# Substitutions in an antibody Fv against peroxisome biogenesis protein 5-like

The starting design was an antibody Fv set against helices and loops of peroxisome biogenesis protein 5-like from Mesangiospermae, possibly a single domain of it. All structures here were modeled, and all binding outcomes were predictions drawn from them.

Target: MALDLKPNYVRAWANMGISYANQGMHEDSIRYYVRALAMNPKADNAWQYLRISLSCASRNDMFEACDSRNIDVLQKEFPL

Starting design: VH: QVQLKQSGPGLVQPSQSLSITCTVSGFSLEDARIHWVRQSPGKGLEWLGVIFVSGSTKYNTPFTSRLSINKDNSKSQVFFKMNSLQSNDTAIYYCARGDYPHRNVLKYWGQGTLVTVSA VL: DILLTQSPVILSVSPGERVSFSCRASQSIGNKLHWYQQRTNGSPRLLIKYASTLESGIPSRFSGSGSGTDFTLSINSVESEDIADYYCQQSAQYPLTFGAGTKLELK

Predicted complex (target, then binder):
Amino acid sequence: MALDLKPNYVRAWANMGISYANQGMHEDSIRYYVRALAMNPKADNAWQYLRISLSCASRNDMFEACDSRNIDVLQKEFPL
Amino acid sequence: QVQLKQSGPGLVQPSQSLSITCTVSGFSLEDARIHWVRQSPGKGLEWLGVIFVSGSTKYNTPFTSRLSINKDNSKSQVFFKMNSLQSNDTAIYYCARGDYPHRNVLKYWGQGTLVTVSA
Amino acid sequence: DILLTQSPVILSVSPGERVSFSCRASQSIGNKLHWYQQRTNGSPRLLIKYASTLESGIPSRFSGSGSGTDFTLSINSVESEDIADYYCQQSAQYPLTFGAGTKLELK
Repeated sequence: MALDLKPNYVRAWANMGISYANQGMHEDSIRYYVRALAMNPKADNAWQYLRISLSCASRNDMFEACDSRNIDVLQKEFPL
Repeated sequence: QVQLKQSGPGLVQPSQSLSITCTVSGFSLEDARIHWVRQSPGKGLEWLGVIFVSGSTKYNTPFTSRLSINKDNSKSQVFFKMNSLQSNDTAIYYCARGDYPHRNVLKYWGQGTLVTVSA
Repeated sequence: DILLTQSPVILSVSPGERVSFSCRASQSIGNKLHWYQQRTNGSPRLLIKYASTLESGIPSRFSGSGSGTDFTLSINSVESEDIADYYCQQSAQYPLTFGAGTKLELK
């Protein structure tokens, strides 16, 4: 599926993250959540989903970046 | 050209420490994960750990008490140190860069460092 | 930890034959299975990533298939340069793990 980069597709990126998380593909879900949050840093639900996926992926080293909402650090670690 | 070049001693006395430097070129360490893998007759290919883009690390459970991975982004160097070596630590040690964007598929490998632990 | 079981331990074939390598995971790993070739005195060389994606620069006689727990690497016409050990590796979870390998030799 090709994703459109228009601003109103933030939900599409988050939905891809949810789909990967439901398949147990947690590092993939992280990448899509981070992309969505780069577009809309105020999406509180996506921050919570990211926190869960980081735990499931055994990336607890990234909890502080997630909790402080440091999107630049997260994008550098988890690019698409 | 992406390259990972390894240095360090090949012969180590029991109970001593192993230090290997992986010097990289053709990419920035700020954008890469560097994994360490060893290969021995007894255990085959064994993942030891990784230093992430951020500089944080993750180690395979048996090595958490004696393995330290660090890096200096400005020198393009990754430093591997493992303490308290015994004979079953004899192996070829590799550094490897993960493939972009997922970084846990090991596309680029160093040449390997044969480490022999002698009596 | 995810155990990867490769079979057989050794494959002996004649040049031009088709050969297949098996890797079985102890739990489902989706498509997070990768294949490496290692020639004598060489470092591992990535062949196939994500079960079926051929790495750039790898000859088209190599292919990969499978998902979940059962994965296959195939060479459709073996050449003498393919004499090597072949390993699978999973990236679904830490620690990353490798299979024990399959040795390919020519008769």

Numbering runs sequentially along each chain. Heavy-chain R33 formed salt bridges with target E27 and E77, while heavy-chain F52 and V53 covered target R59, D61, K76 and E77. Heavy-chain Y100 and P101 rested on the target's tail, P79 and L80. The light chain contributed little: its K32 paired with target D28, and its Y94 hydrogen-bonded to target E27.

## Mutant 1

Light-chain K to S at position 32 and A to S at position 92 made predicted binding stronger. The salt bridge to target D28 disappeared, but light-chain S92 hydrogen-bonded to the backbone of target G24 and E27, where alanine had made no lasting contact. Light-chain S28 and G30 also bonded to the backbone of target Q23. Removing the long lysine may have let these loops settle closer. This became the current lead.

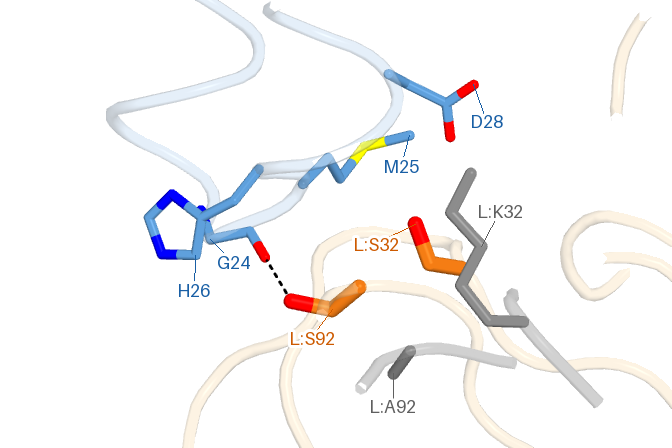
Light-chain A92S and K32S near target G24, M25, H26 and D28, with old side chains gray, new ones orange and target residues blue. Throughout, dashed lines are the polar contacts of just the one model drawn; the discussion ignores those that don't recur across predictions.

## Mutant 2

With heavy-chain P to R at position 101 and light-chain I to V at position 29, computed binding went down. The proline had lain against target R31, P79 and L80. Arginine hydrogen-bonded to R31 and L80 but gave up P79, while valine lost isoleucine's faint contact with target Q23 through M25. Either loss could have mattered.

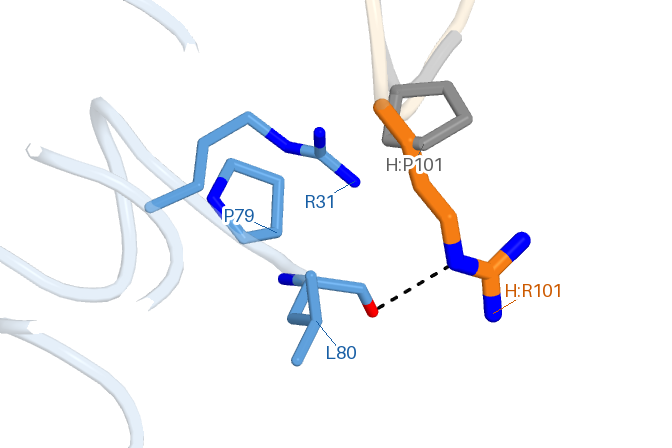
Heavy-chain P101R beside target R31, P79 and L80.

## Mutant 3

Heavy-chain Y to E at position 100 and N to P at position 104 scored far below the current lead. The old residues had leaned on target P79 and E27, respectively. Replacing a ring with a carboxylate beside a proline was a plausible cost, but the mutant could not be placed reliably enough to tell.

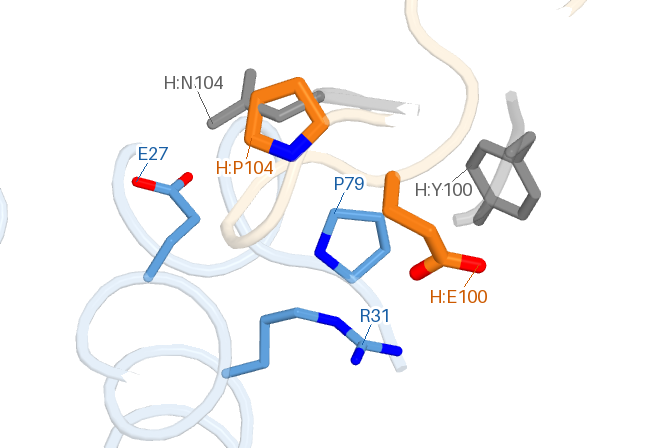
Heavy-chain Y100E and N104P overlaid on the earlier pose, with target E27, R31 and P79.

## Mutant 4

Heavy-chain E to R at position 30, P to L at position 101 and N to Y at position 104, plus light-chain N to S at position 31, were predicted to be very damaging. Tyrosine added a hydrogen bond to target E27, but leucine kept only target L80, heavy-chain Y100 left target P79, and serine lost target M25. Arginine, like the glutamate, only grazed target K76. The lost packing may have outweighed the new bond.

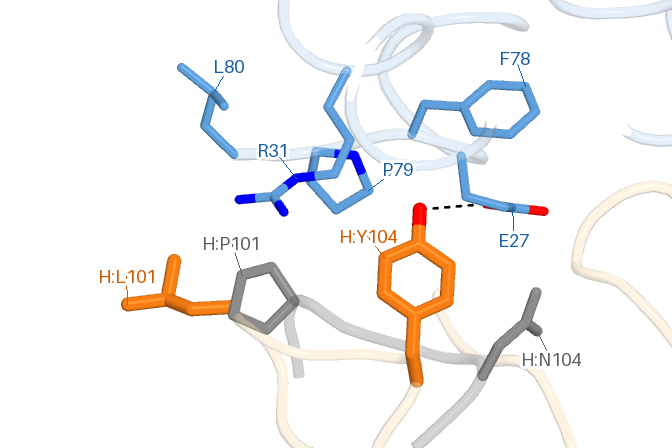
Heavy-chain P101L and N104Y among target E27, R31, P79 and L80.

## Mutant 5

Heavy-chain F to Q at position 52 and S to H at position 56, with light-chain G to N at position 30 and S to H at position 92, left predicted binding much weaker. No dependable complex emerged. The substitutions removed a ring from target R59 and E77 and enlarged two residues bonded to the target backbone, so lost packing and crowding were both possible.

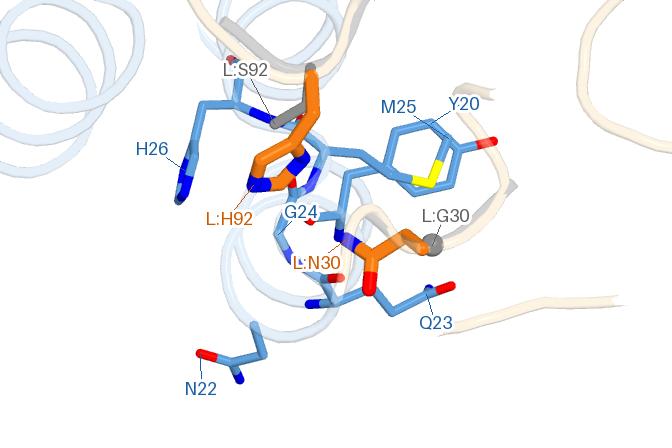
Light-chain S92H and G30N overlaid on the earlier pose, near target Q23 through H26.

## Mutant 6

Heavy-chain S to A at position 54 and light-chain N to I at position 31 sent computed binding up. The contacts did not explain why: alanine brushed target E77 as serine had, and isoleucine took over asparagine's contact with target M25. A hydrophobic side chain was perhaps a better partner for methionine. Both substitutions were carried forward.

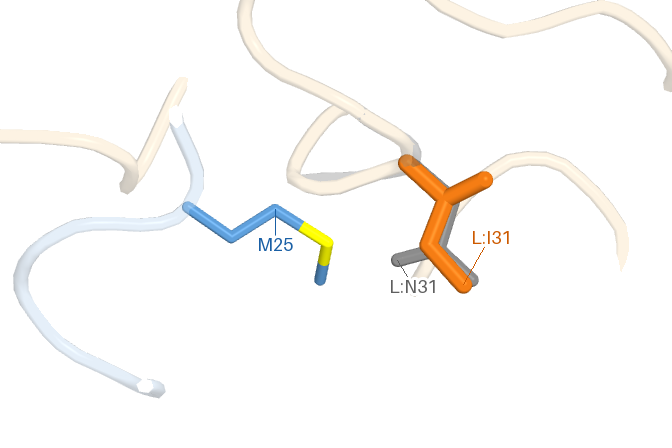
Light-chain N31I beside target M25.

## Mutant 7

Pairing heavy-chain P to R at position 101 with light-chain G to L at position 30 made predicted binding far weaker. Arginine lost target P79 and sat near the like charge of target R31. Leucine pressed against target Q23 and G24, but the bonds from light-chain positions 28 and 30 to Q23 vanished, suggesting that a side chain disturbed the close backbone approach.

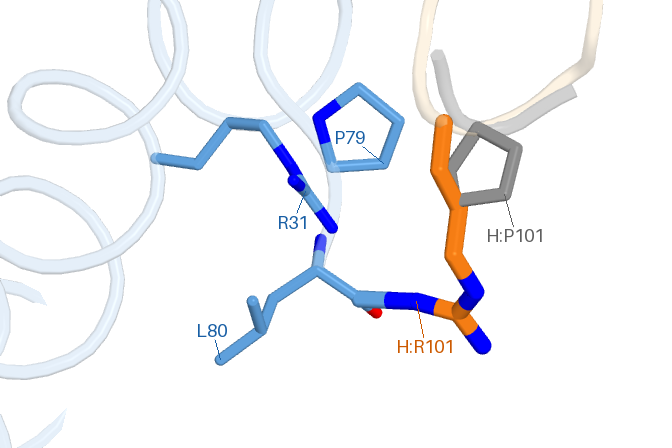
Heavy-chain P101R with target R31, P79 and L80.

## Mutant 8

Heavy-chain K to L at position 58, with light-chain I to V at position 31, S to N at position 91 and Q to M at position 93, scored far below the current lead. The lysine had hydrogen-bonded to target S58 and N60, and the light-chain residues had met target M25, E27 (faintly) and A57. Without a trustworthy pose, the cause stayed unresolved.

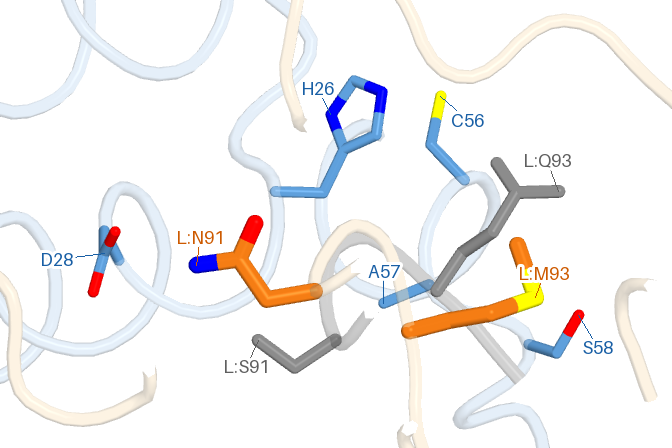
Light-chain Q93M and S91N near target H26, D28, A57 and S58.

## Mutant 9

Light-chain I to F at position 31 and S to A at position 92 were predicted to be tolerated, with binding about unchanged. Phenylalanine reached target Y20 as well as M25. Alanine lost the bond to target G24 but made backbone bonds with H26 and E27, so the serine hydroxyl appeared dispensable here. The current lead was retained.

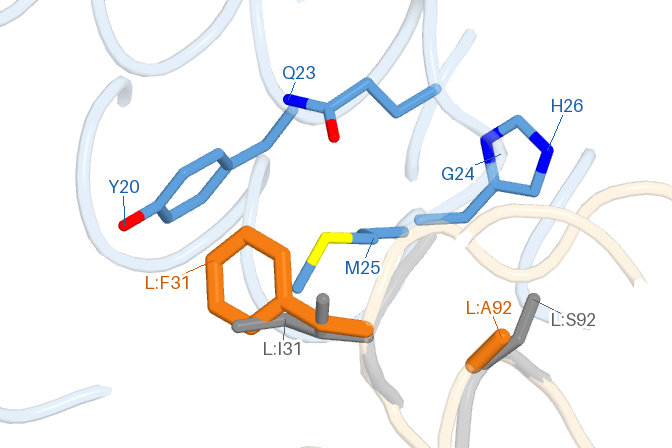
Light-chain S92A and I31F with target Y20, G24, M25 and H26.

## Mutant 10

With heavy-chain P to E at position 101 and light-chain S to A at position 92, predicted binding was weaker. Alanine behaved as before. Glutamate bonded through its backbone to target R31 but lost proline's packing against P79 and L80, and heavy-chain Y100 also left P79. Uncompensated loss of the tail contacts was a likely cost.

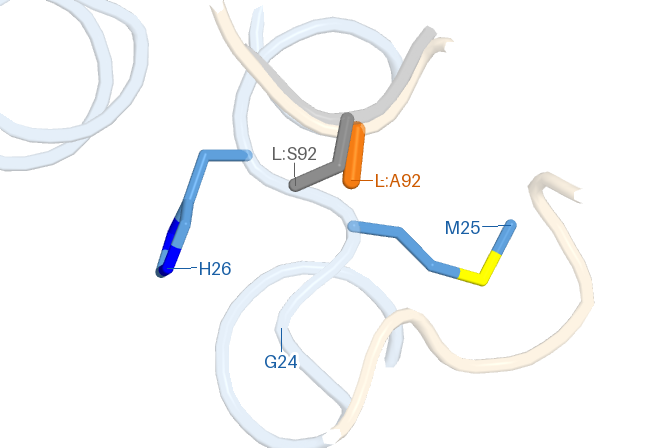
Light-chain S92A beside target G24, M25 and H26.

## Mutant 11

Light-chain S to H at position 28 and Y to R at position 94 drove computed binding sharply down. Serine had bonded to target Q23, while tyrosine had lain against target R59 and made backbone bonds to A57 and S58. Arginine might have been repelled by R59, though the modeled pose was too uncertain to show it.

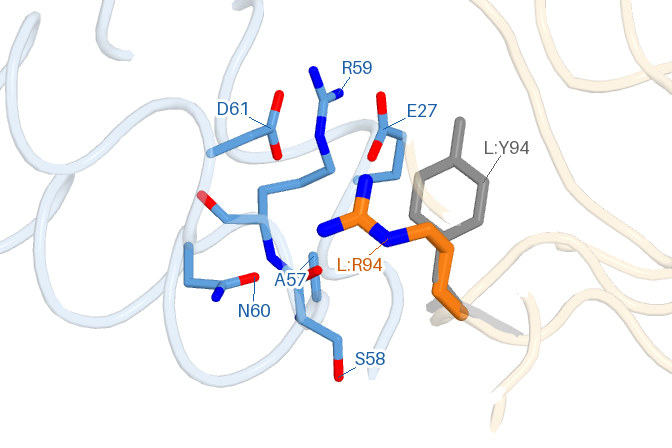
Light-chain Y94R overlaid on the earlier pose, near target E27, A57, S58 and R59.

## Mutant 12

Heavy-chain A to V at position 54, K to G at position 58, P to E at position 101 and N to P at position 104 together scored above the current lead. Where their predecessors had hardly touched, valine packed against target K76 and E77, with a backbone bond to E77, and proline settled on target E27. Heavy-chain S56 also engaged target D61.

Glycine and glutamate held no steady contacts, heavy-chain Y100 left target P79, and heavy-chain R103 lost its bonds to target K76 and E77. The new packing apparently outweighed those losses, although no single substitution could be credited. All four entered the current lead.

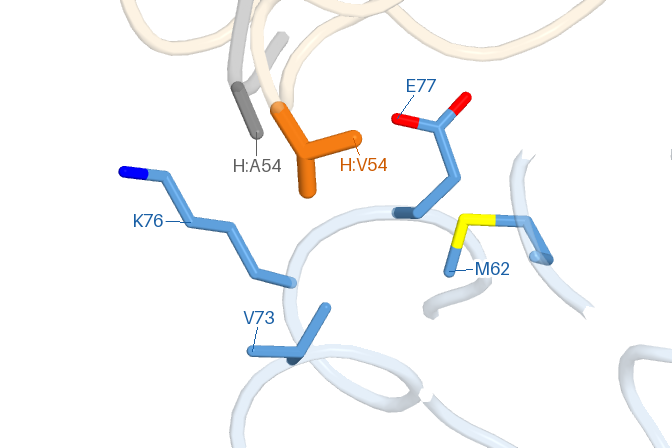
Heavy-chain A54V among target M62, V73, K76 and E77.

## Mutant 13

Heavy-chain R to Y at position 103 and light-chain G to M at position 30 were predicted to be severely damaging. Tyrosine replaced a like-charge encounter with packing against target R31, seemingly a benefit. Methionine, however, touched target Q23 without glycine's backbone bond, and light-chain S28 and S92 lost bonds to target Q23, H26 and E27. That disruption probably dominated.

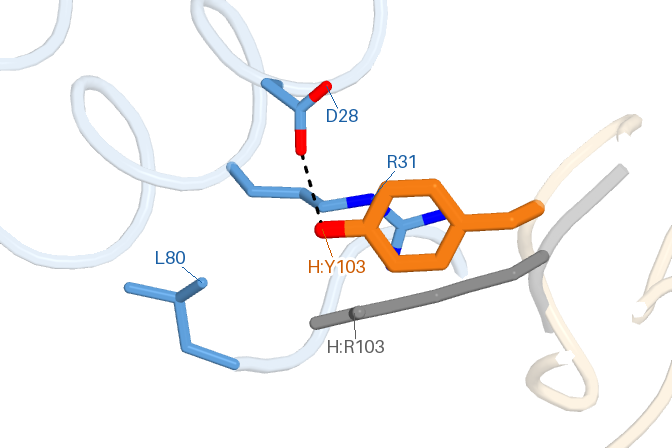
Heavy-chain R103Y near target D28, R31 and L80.

## Mutant 14

After light-chain G to N at position 30 and S to N at position 92, predicted binding was much weaker. Both positions lost their hydrogen bonds to the target backbone. The first asparagine lay on target M25, which light-chain I31 no longer held, and the second only skimmed target G24. Even modest polar side chains seemed to fit poorly.

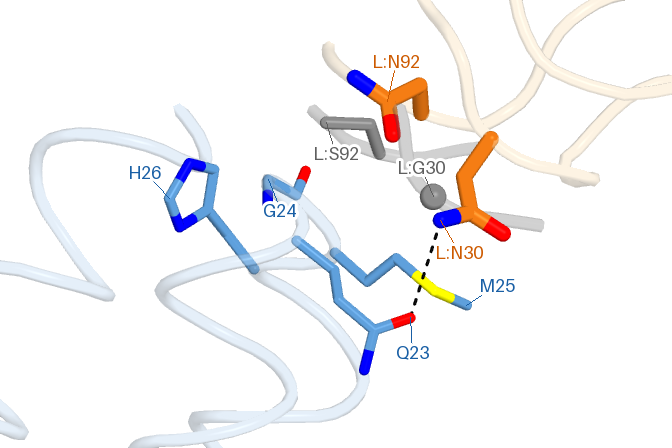
Light-chain S92N and G30N along target Q23 through H26.

## Mutant 15

Heavy-chain F to R at position 52, plus light-chain I to T at position 29 and Y to F at positions 50 and 94, brought computed binding far down. No reliable placement was found. Possible costs included a positive charge where the ring had met target R59, and loss of the light-chain Y50 hydrogen bond to target D28.

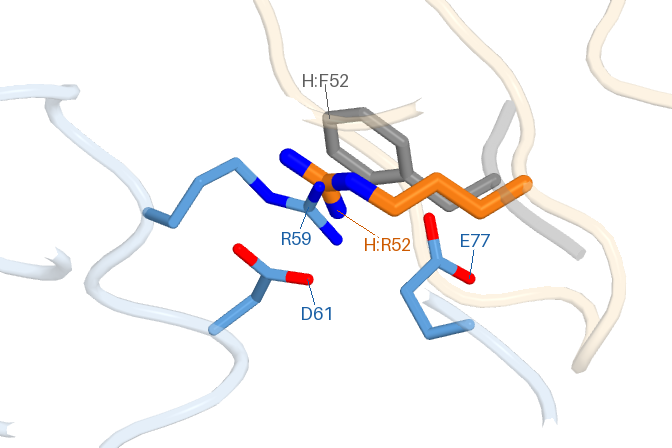
Heavy-chain F52R overlaid on the earlier pose, with target R59, D61 and E77.

## Mutant 16

Heavy-chain E to D at position 30 and light-chain I to E at position 29 scored far below the current lead. Aspartate scarcely reached target K76. The new glutamate hydrogen-bonded to target H26, but light-chain S28, I31 and S92 lost contacts with target Q23, M25 and H26, respectively. Isoleucine had hardly touched the target, so it may have supported its own loop's shape.

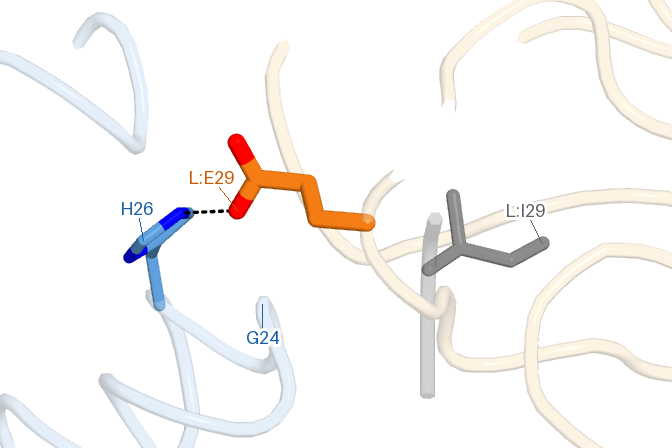
Light-chain I29E near target G24 and H26, with the old binder overlaid on the new pose.

## Mutant 17

Heavy-chain V to A at position 54 and light-chain S to R at position 91 greatly weakened predicted binding. Alanine kept the backbone bond to target E77 but lost valine's packing. Where serine had grazed target E27, arginine formed salt bridges with E27 and D28, yet also approached target R31. Repulsion, the cost of burying a charge or the lost packing could have outweighed those bridges.

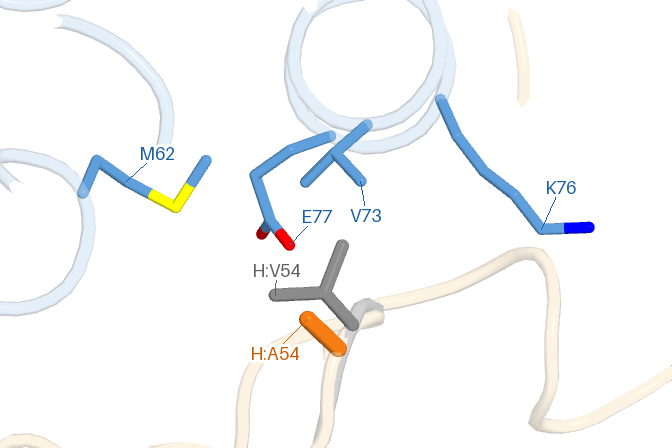
Heavy-chain V54A beside target M62, V73, K76 and E77.

## The final design and what the target favored

Mutant 12, which included the substitutions of mutants 1 and 6 except that heavy-chain position 54 had moved on to valine, was the best overall. Its predicted binding was far stronger than the starting design's, and its interface was modeled with confidence.

Final design: VH: QVQLKQSGPGLVQPSQSLSITCTVSGFSLEDARIHWVRQSPGKGLEWLGVIFVVGSTGYNTPFTSRLSINKDNSKSQVFFKMNSLQSNDTAIYYCARGDYEHRPVLKYWGQGTLVTVSA VL: DILLTQSPVILSVSPGERVSFSCRASQSIGISLHWYQQRTNGSPRLLIKYASTLESGIPSRFSGSGSGTDFTLSINSVESEDIADYYCQQSSQYPLTFGAGTKLELK

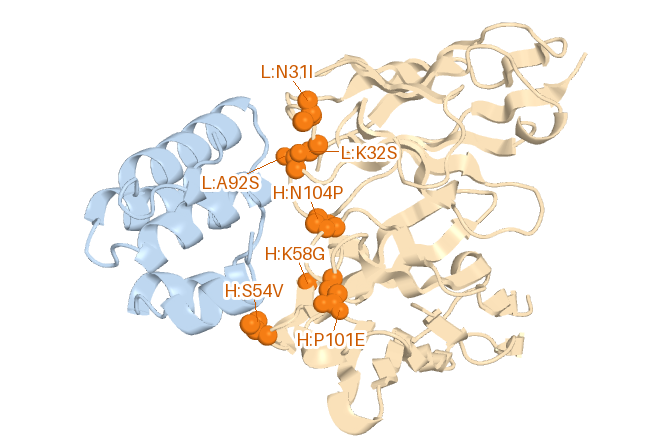
The whole final complex, with the target pale blue, the binder pale orange and side chains differing from the start as orange spheres.

The predictions favored a light chain lying close along the backbone of target Q23 through E27. That meant serine at light-chain position 28, glycine at 30, and small residues at 32 and 92, with isoleucine or perhaps phenylalanine at 31 against target M25. Light-chain Y50 supplied a hydrogen bond to target D28, and light-chain Y94 met target A57 through R59.

On the heavy chain, the favored design kept R33 between target E27 and E77 and an aromatic ring at 52 against target R59. Valines at heavy-chain 53 and 54 covered target K76 and E77, and proline at heavy-chain 104 met target E27. Replacing heavy-chain P101 came out ahead only in the mutant that added packing at heavy-chain 54, 56 and 104.

Because substitutions always came in groups, the cautions remained inferences. The predictions argued against any side chain at light-chain 30, anything larger than serine at light-chain 91 or 92, replacing light-chain I29, and new arginines beside target R59. Overall, they favored snug packing and intact backbone hydrogen bonds over extra salt bridges.